Mutating a minibinder against UPF0178 protein CVU89_03090

The starting design is a 75-residue minibinder that lays two helices against its target, the Bacillota UPF0178 protein CVU89_03090. All structures and outcomes here are model predictions, and none has been measured.

Target sequence: MCRTKEGKFHVISNRSRTDFKIIVDADSCPVKDIVFKTAGEKGVPVVLVSSVSHQMNLEGDNDDITVITVDNIPQAADIQIVNSSAGGDIVITGDYGLAAMVLSKGAVPVSARGFVFTPGNIDRLLVQRHIDARIRRGGGRTKGPKAFGAEDRLRFEKALKKLITERLKQAGQVFD

Starting design: DEELERALRDLQAAEQALNDAYIAVSEIYRRIEGRLSEEEARAFENMIDRIMEAYNDVYIAYREVEYEYNRRRRQ

In silico complex, binder last:
């Protein structure tokens, strides 16, 4: 029976209607812990998209975390992420195709390594990815990508904090 | 507001130059990484990461100027 007398909070038990939120694919994001920490410190809602096979309990986590469960089929998470995206949202993804789609919704995609996708860079990156994939299939035996490490985590955290701070300043909104 | 419009154009040009540098250096690294020692490869990767960080900062600056420009034109 914890109803707010002032009507400022929880008038609708769903508190997801802020100017922006952070959207994460729970199954593929290696920096979910950084997202939760940073969003919690800044009072930014988080939407986790998870397949049925990776359902999560959120007891004890930030109050502003919403879990959306999708079927465990190809692209179900991507479709949900795009549908959940709105102007000003931040989407954590390294997938160039998903990045392009959420950019069309006005959201800002950022990779787990801290790279920000923009309207100015996405088309060139899509072309580059296609060329790289063809080279690999043509018998290229490249070494694997650099291992994801502490420096990558720090770069991501720095990039995410800057994006959140910029958005909060422009929106004029303060969460707790 | 002519100064804000010029700033937006200049920041967009800077963003483009950094994006071009990121792609160019990344392509060079992809072609030669097998010829580099682990130490040399790490140094190259750090350079690419620094370019990426500069790109992100320019993009954020662009958004801040764009917000101010649009705010003044709201009337």
């Amino acid at each position: 029976m914890c109803r707010t007398k002032e009507g400022k909070f929880h008038v609708i038990s769903n508190r997801s209607r802020t100017d922006f939120k952070i959207i994460v694919d729970a199954d593929s994001c290696p920096v979910k812990d950084i997202v939760f920490k940073t969003a919690g410190e800044k009072g930014v809602p988080v939407v986790l998209v998870s397949s049925v096979s990776h359902q999560m309990n959120l007891e004890g986590d930030n109050d502003d975390i919403t879990v959306i469960t999708v079927d465990n089929i190809p692209q179900a998470a991507d479709i949900q992420i795009v549908n959940s995206s709105a102007g000003g949202d931040i989407v954590i993804t390294g997938d160039y195709g998903l990045a392009a789609m959420v950019l069309s919704k006005g959201a800002v995609p950022v990779s787990a390594r801290g790279f920000v996708f923009t309207p100015g860079n996405i088309d060139r990156l899509l072309v580059q990815r296609h060329i790289d994939a063809r080279i690999r299939r043509g018998g290229g035996r490249t070494k694997g990508p650099k291992a994801f490490g502490a420096e990558d985590r720090l770069r991501f955290e720095k990039a995410l904090k800057k994006l959140i701070t910029e958005r909060l300043k422009q929106a004029g909104q303060v969460f707790d | 507001d002519e100064e804000l419009e010029r700033a937006l154009r200049d920041l967009q040009a800077a963003e483009q130059a950094l994006n071009d540098a990121y792609i160019a250096v990344s392509e060079i690294y992809r072609r030669i990484e097998g010829r580099l020692s682990e130490e040399e490869a790490r140094a190259f990767e750090n350079m690419i990461d620094r370019i990426m960080e500069a790109y992100n900062d320019v993009y954020i600056a662009y958004r801040e100027v764009e917000y101010e420009y649009n705010r003044r034109r709201r009337q």

Residues numbered above 100 belong to the target, and all others named here belong to the binder. On helix 1, Glu15 hydrogen-bonds to Thr118, Asp20 forms a salt bridge with Arg124, and Tyr22 rests on Phe115. On helix 2, Met52 covers Gly114 and Phe115, Asn56 hydrogen-bonds to the backbone of the same loop, and Ile60 lies against Lys162, Leu163 and Glu166. Several salt bridges line this helix.

1. What does G34D, on binder helix 1, do? Prediction: The mutant comes out ahead and becomes the current lead. Neither glycine nor aspartate keeps a steady contact with the target, although elsewhere Tyr22 gains a hydrogen bond to Asp132 and Ala41 meets Pro145. Replacing a flexible glycine may alter how the helices sit, but no direct contact explains the gain.

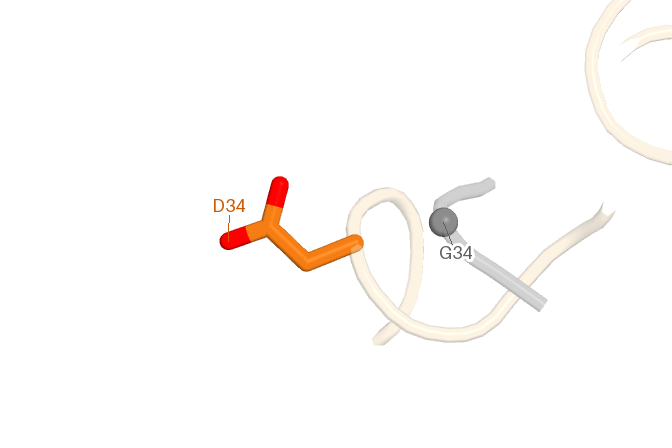
G34D, with the old side chain gray and the new one orange; target residues, blue in close-ups, are too distant to be drawn here. Only one of the repeated predictions is pictured each time, with dashes for its possible hydrogen bonds; the discussion ignores those that don't recur across predictions.

2. What happens with R63K, an exchange of positive side chains on helix 2? Prediction: Computed affinity falls. Arg63 forms a salt bridge with Glu166 and a backbone hydrogen bond with Gln170, despite the like charge of Arg167 nearby. Lysine still touches Glu166 but makes neither bond, suggesting that arginine's broad guanidinium group suits this spot better.

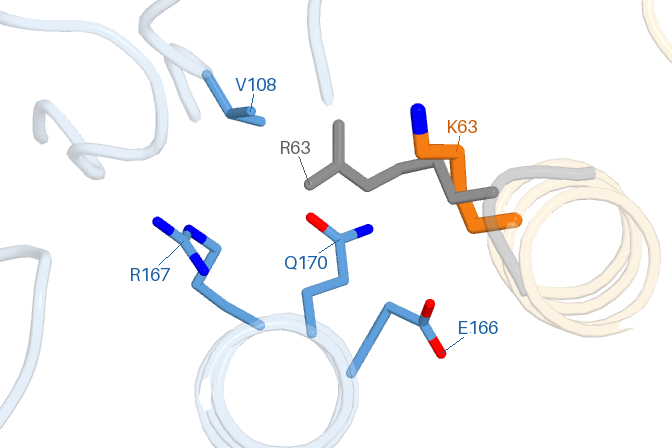
R63K beside target Val108, Glu166, Arg167 and Gln170.

3. How does E64I, one position along, fare? Prediction: It comes out far behind the current lead. Glu64 only grazes Glu166 and Lys169 in this lead, yet with isoleucine the binder cannot be placed reliably. There are no new contacts to interpret, but a branched hydrophobic side chain may be ill suited to these charged neighbours.

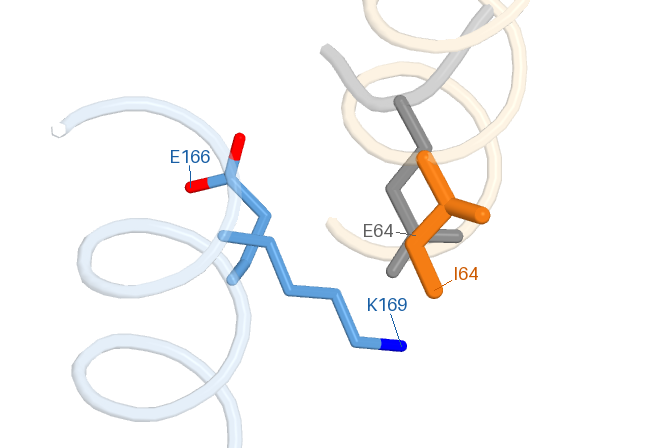
E64I with target Glu166 and Lys169.

4. What follows from Y55N, in the middle of helix 2? Prediction: The effect is about neutral, and Tyr55 stays. Tyrosine lies against Thr118 and Asn121 and hydrogen-bonds to them, whereas the shorter asparagine hardly reaches Asn121. The binder shifts, bringing Ile23 against Gln128 and Tyr59 against Pro119, which may offset the losses here and around Tyr22.

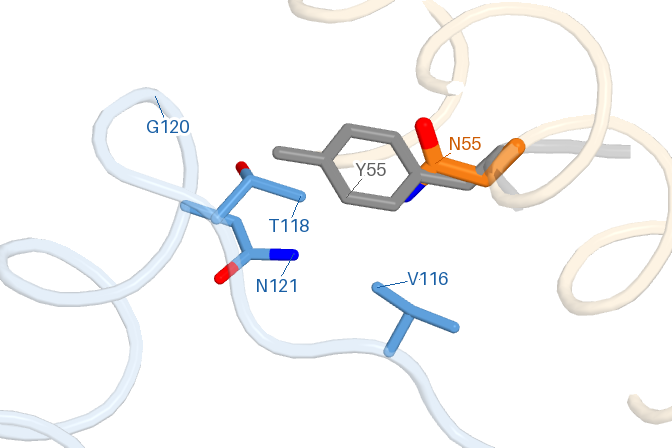
Y55N facing target Val116, Thr118, Gly120 and Asn121.

5. What about Y67D, late in helix 2? Prediction: Modelled affinity falls steeply. Both side chains touch Gln170, while distant contacts are lost, including Ser26 with Ile131 and Ala41 with Pro145. A small charged group is probably a poor substitute for a broad ring, though the local contacts do not explain the size of the drop.

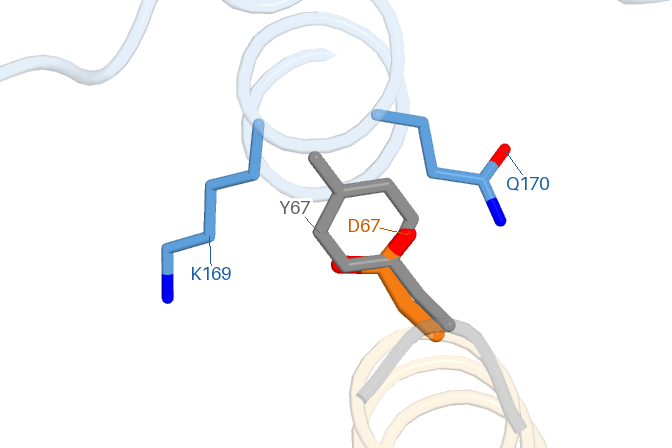
Y67D near target Lys169 and Gln170.

6. How does N19F+Y67F, with one mutation on each helix, compare? Prediction: The effect is positive, and both mutations enter the current lead. Asn19 touches Asn121 and hydrogen-bonds to the Gly120 backbone; Phe19 gives up that bond and spreads across Phe115, Asn121, Arg124 and Leu125. Phe67 rests on Gln170 as tyrosine does. Burying more nonpolar surface at position 19 is a plausible cause, but this mutant alone cannot separate the two mutations.

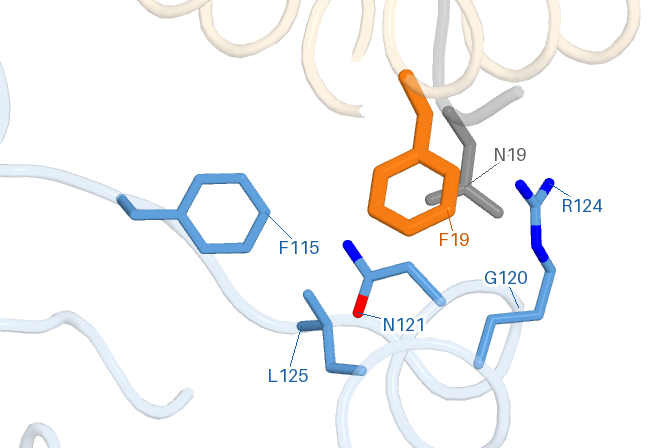
N19F among target Phe115, Gly120, Asn121, Arg124 and Leu125.

7. What if F67Y restores the tyrosine? Prediction: Computed affinity holds about level, and the lead keeps Phe67. Either ring lies against Gln170, so the hydroxyl appears unimportant. This points to N19F as the source of the preceding gain.

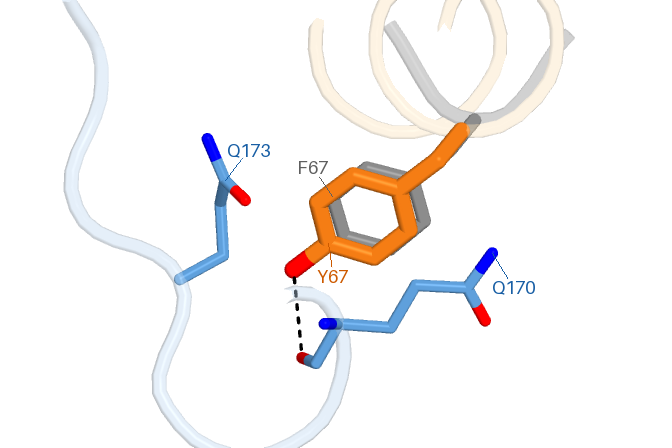
F67Y with target Gln170 and Gln173.

8. What does an aromatic ring do in E64F? Prediction: The mutant comes out behind. In the current lead Glu64 forms a salt bridge with Lys169, whereas phenylalanine merely brushes Glu166 and Lys169. The bridge from Glu53 to Arg155 also disappears. As with isoleucine, a hydrophobic group seems a poor match for this charged patch.

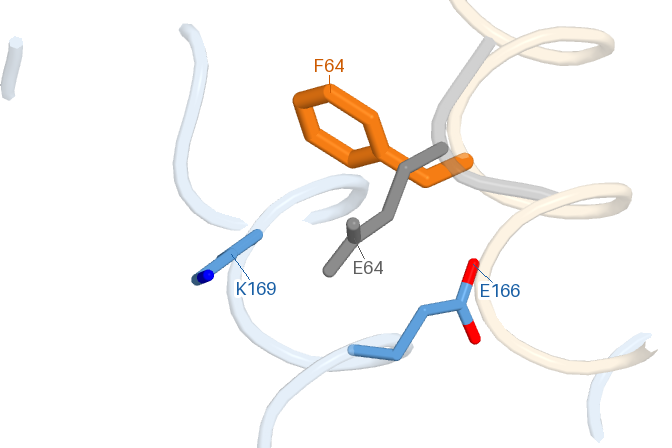
E64F beside target Glu166 and Lys169.

9. Where does Y55Q leave the design? Prediction: Modelled affinity rises, making this the current lead. Tyr55 touches Phe115 and hydrogen-bonds to Asn121 and the Val116 backbone, while glutamine only skims Phe115 and Asn121. On helix 1, however, Glu15 regains a hydrogen bond to Thr118, and Gln16 bonds to Arg124 and the Gly120 backbone. Glutamine may let that helix settle more favorably, though smaller size alone is not enough, since asparagine gives no gain in an earlier lead.

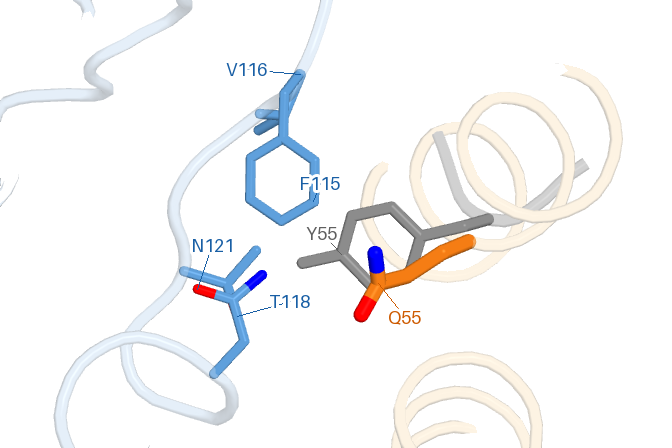
Y55Q facing target Phe115, Val116, Thr118 and Asn121.

10. How does a small polar side chain fare in E64S? Prediction: It comes out roughly even, so Glu64 remains. Serine loses the salt bridge to Lys169 and scarcely meets Glu166, and Arg63 loses its own bridge to Glu166. Taken with the isoleucine and phenylalanine mutants, this suggests that polarity matters more than charge at position 64.

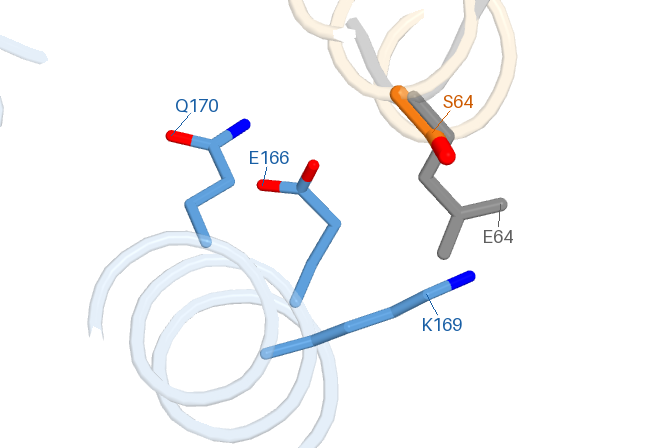
E64S near target Glu166, Lys169 and Gln170.

11. What is the effect of Y22E on helix 1? Prediction: It is negative. The tyrosine ring sits against Phe115, which glutamate only just reaches. The likely cost is the loss of an aromatic partner for this hydrophobic target side chain.

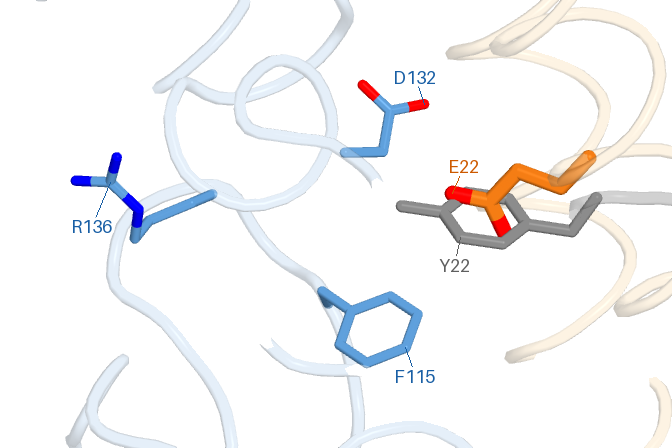
Y22E with target Phe115, Asp132 and Arg136.

12. What happens when Q55H puts a ring back in the middle of helix 2? Prediction: Expected affinity falls. Histidine presses against Phe115 and hydrogen-bonds to Asn121, where glutamine makes only glancing contact, while Glu53 no longer lies against Arg155. Both histidine and tyrosine engage this loop more closely than glutamine yet trail it, so a rigid ring may hinder the fit elsewhere.

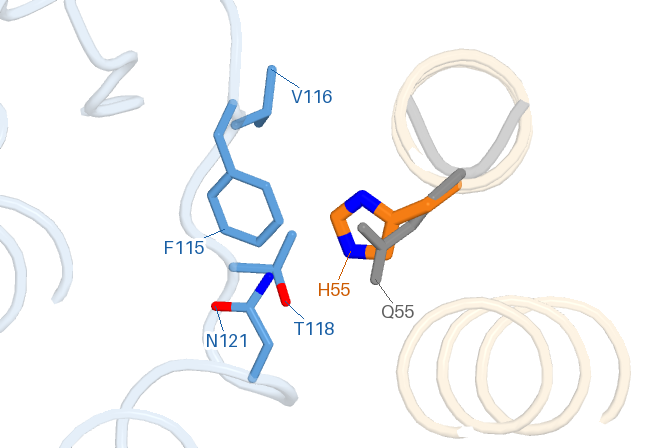
Q55H beside target Phe115, Val116, Thr118 and Asn121.

13. How does Q16M, on helix 1, turn out? Prediction: Computed affinity is essentially unchanged, and Gln16 is kept. Methionine replaces the hydrogen bonds to Gly120 and Arg124 with close packing against the same residues. The two kinds of contact appear to be of similar value here.

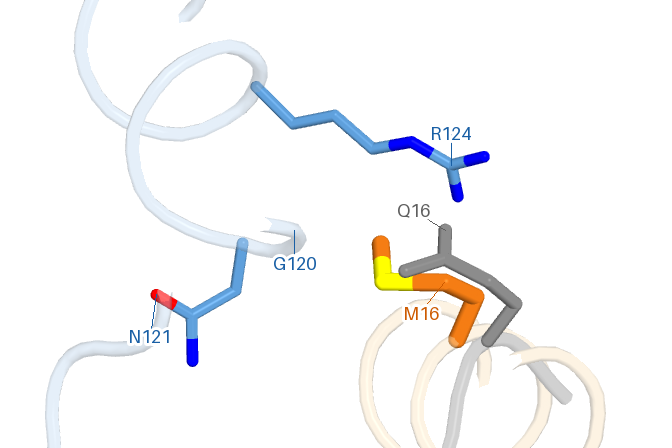
Q16M with target Gly120, Asn121 and Arg124.

14. What does R63G do to the current lead? Prediction: The effect is strongly negative. Arginine lies along Glu166 and pairs with its charge; glycine has no lasting target contact, and the binder adopts a different pose. Since E64S loses that salt bridge without clear cost, glycine's tendency to loosen a helix may be part of the reason.

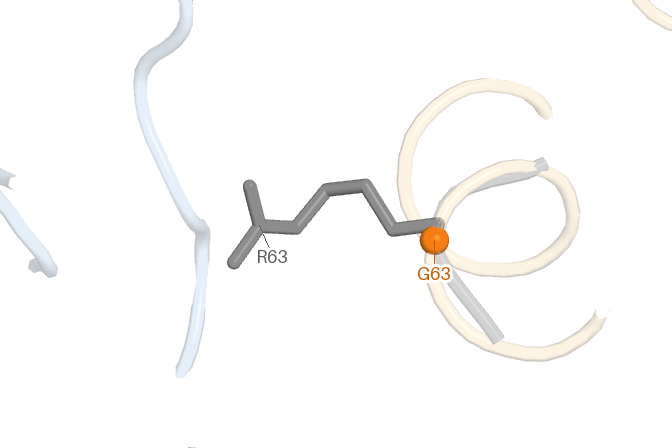
R63G, with the old binder laid onto the new pose and no target residue close enough to draw.

15. What comes of F67E? Prediction: The mutant lands far behind. Phe67 rests on Gln170, but with glutamate no dependable placement of the binder emerges. This echoes Y67D and suggests that the site prefers an aromatic face to a carboxylate, which is costly to shield from water.

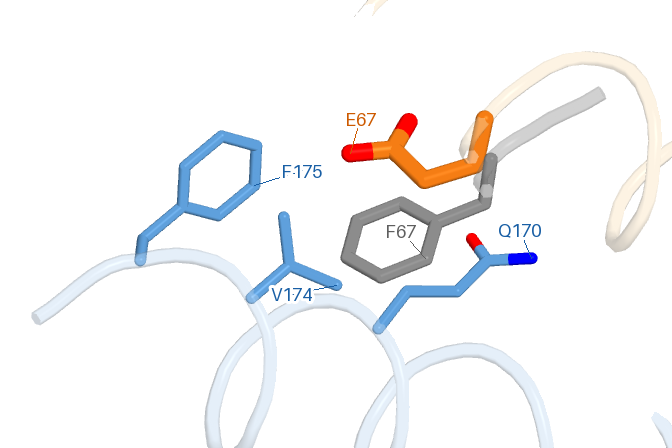
F67E near target Gln170, Val174 and Phe175.

16. How does Q55H+I60L, both on helix 2, fare? Prediction: Modelled affinity falls, and neither mutation is kept. His55 again meets Phe115 and bonds to Asn121, while Leu60 touches Lys162, Leu163 and Glu166 as isoleucine does. Gln16 loses its hydrogen bond to Arg124. Q55H is unfavorable alone and could account for the result; leucine does not rescue it, but its own effect is unresolved.

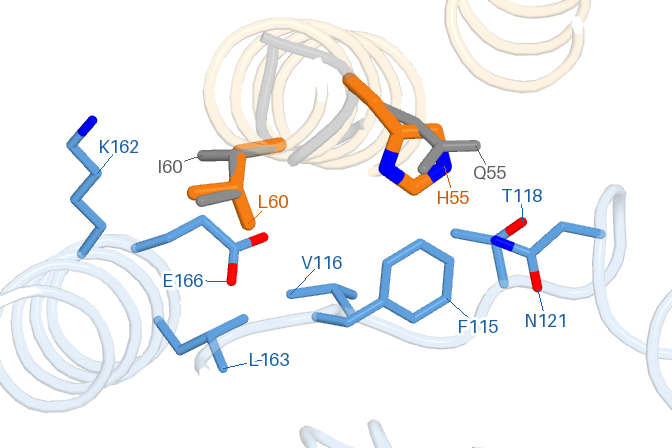
Q55H+I60L with target Phe115, Asn121, Lys162, Leu163 and Glu166.

The best design overall is the lead from mutant 9, G34D+N19F+Y67F+Y55Q. It comes out far ahead of the start in the prediction, with a confidently modelled interface.

Final design: DEELERALRDLQAAEQALFDAYIAVSEIYRRIEDRLSEEEARAFENMIDRIMEAQNDVYIAYREVEFEYNRRRRQ

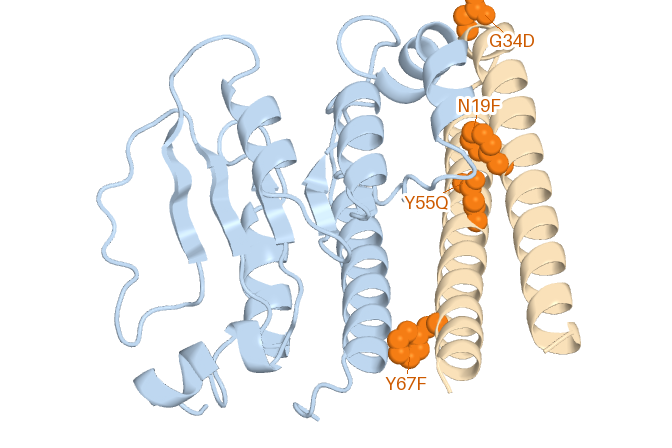
The whole final complex, with the target pale blue, the binder pale orange and the side chains of G34D+N19F+Y67F+Y55Q as orange spheres.

What does this target want from a binder? The predictions favor hydrophobic cover for the region from Gly114 to Leu125: Phe19 against Asn121, Arg124 and Leu125, Tyr22 and Met52 on Phe115, and Tyr59 over Val116, Thr118 and Pro119. Glu15, Gln16 and Asn56 add hydrogen bonds, though methionine serves about as well at 16. Acidic Asp20, Asp49, Glu53 and Asp57 pair with the target's arginines and lysines. The roles of unmutated positions rest on modelled contacts alone.

Along the target helix from Lys162 to Gln170, the favored design offers hydrophobic Ile60, arginine at 63, a polar residue at 64, and phenylalanine or tyrosine at 67. The predictions also prefer glutamine to the rings tried at 55, and aspartate to glycine at 34, away from the interface. They argue against acidic residues at 67, glutamate at 22, large hydrophobic residues at 64, and lysine or glycine at 63.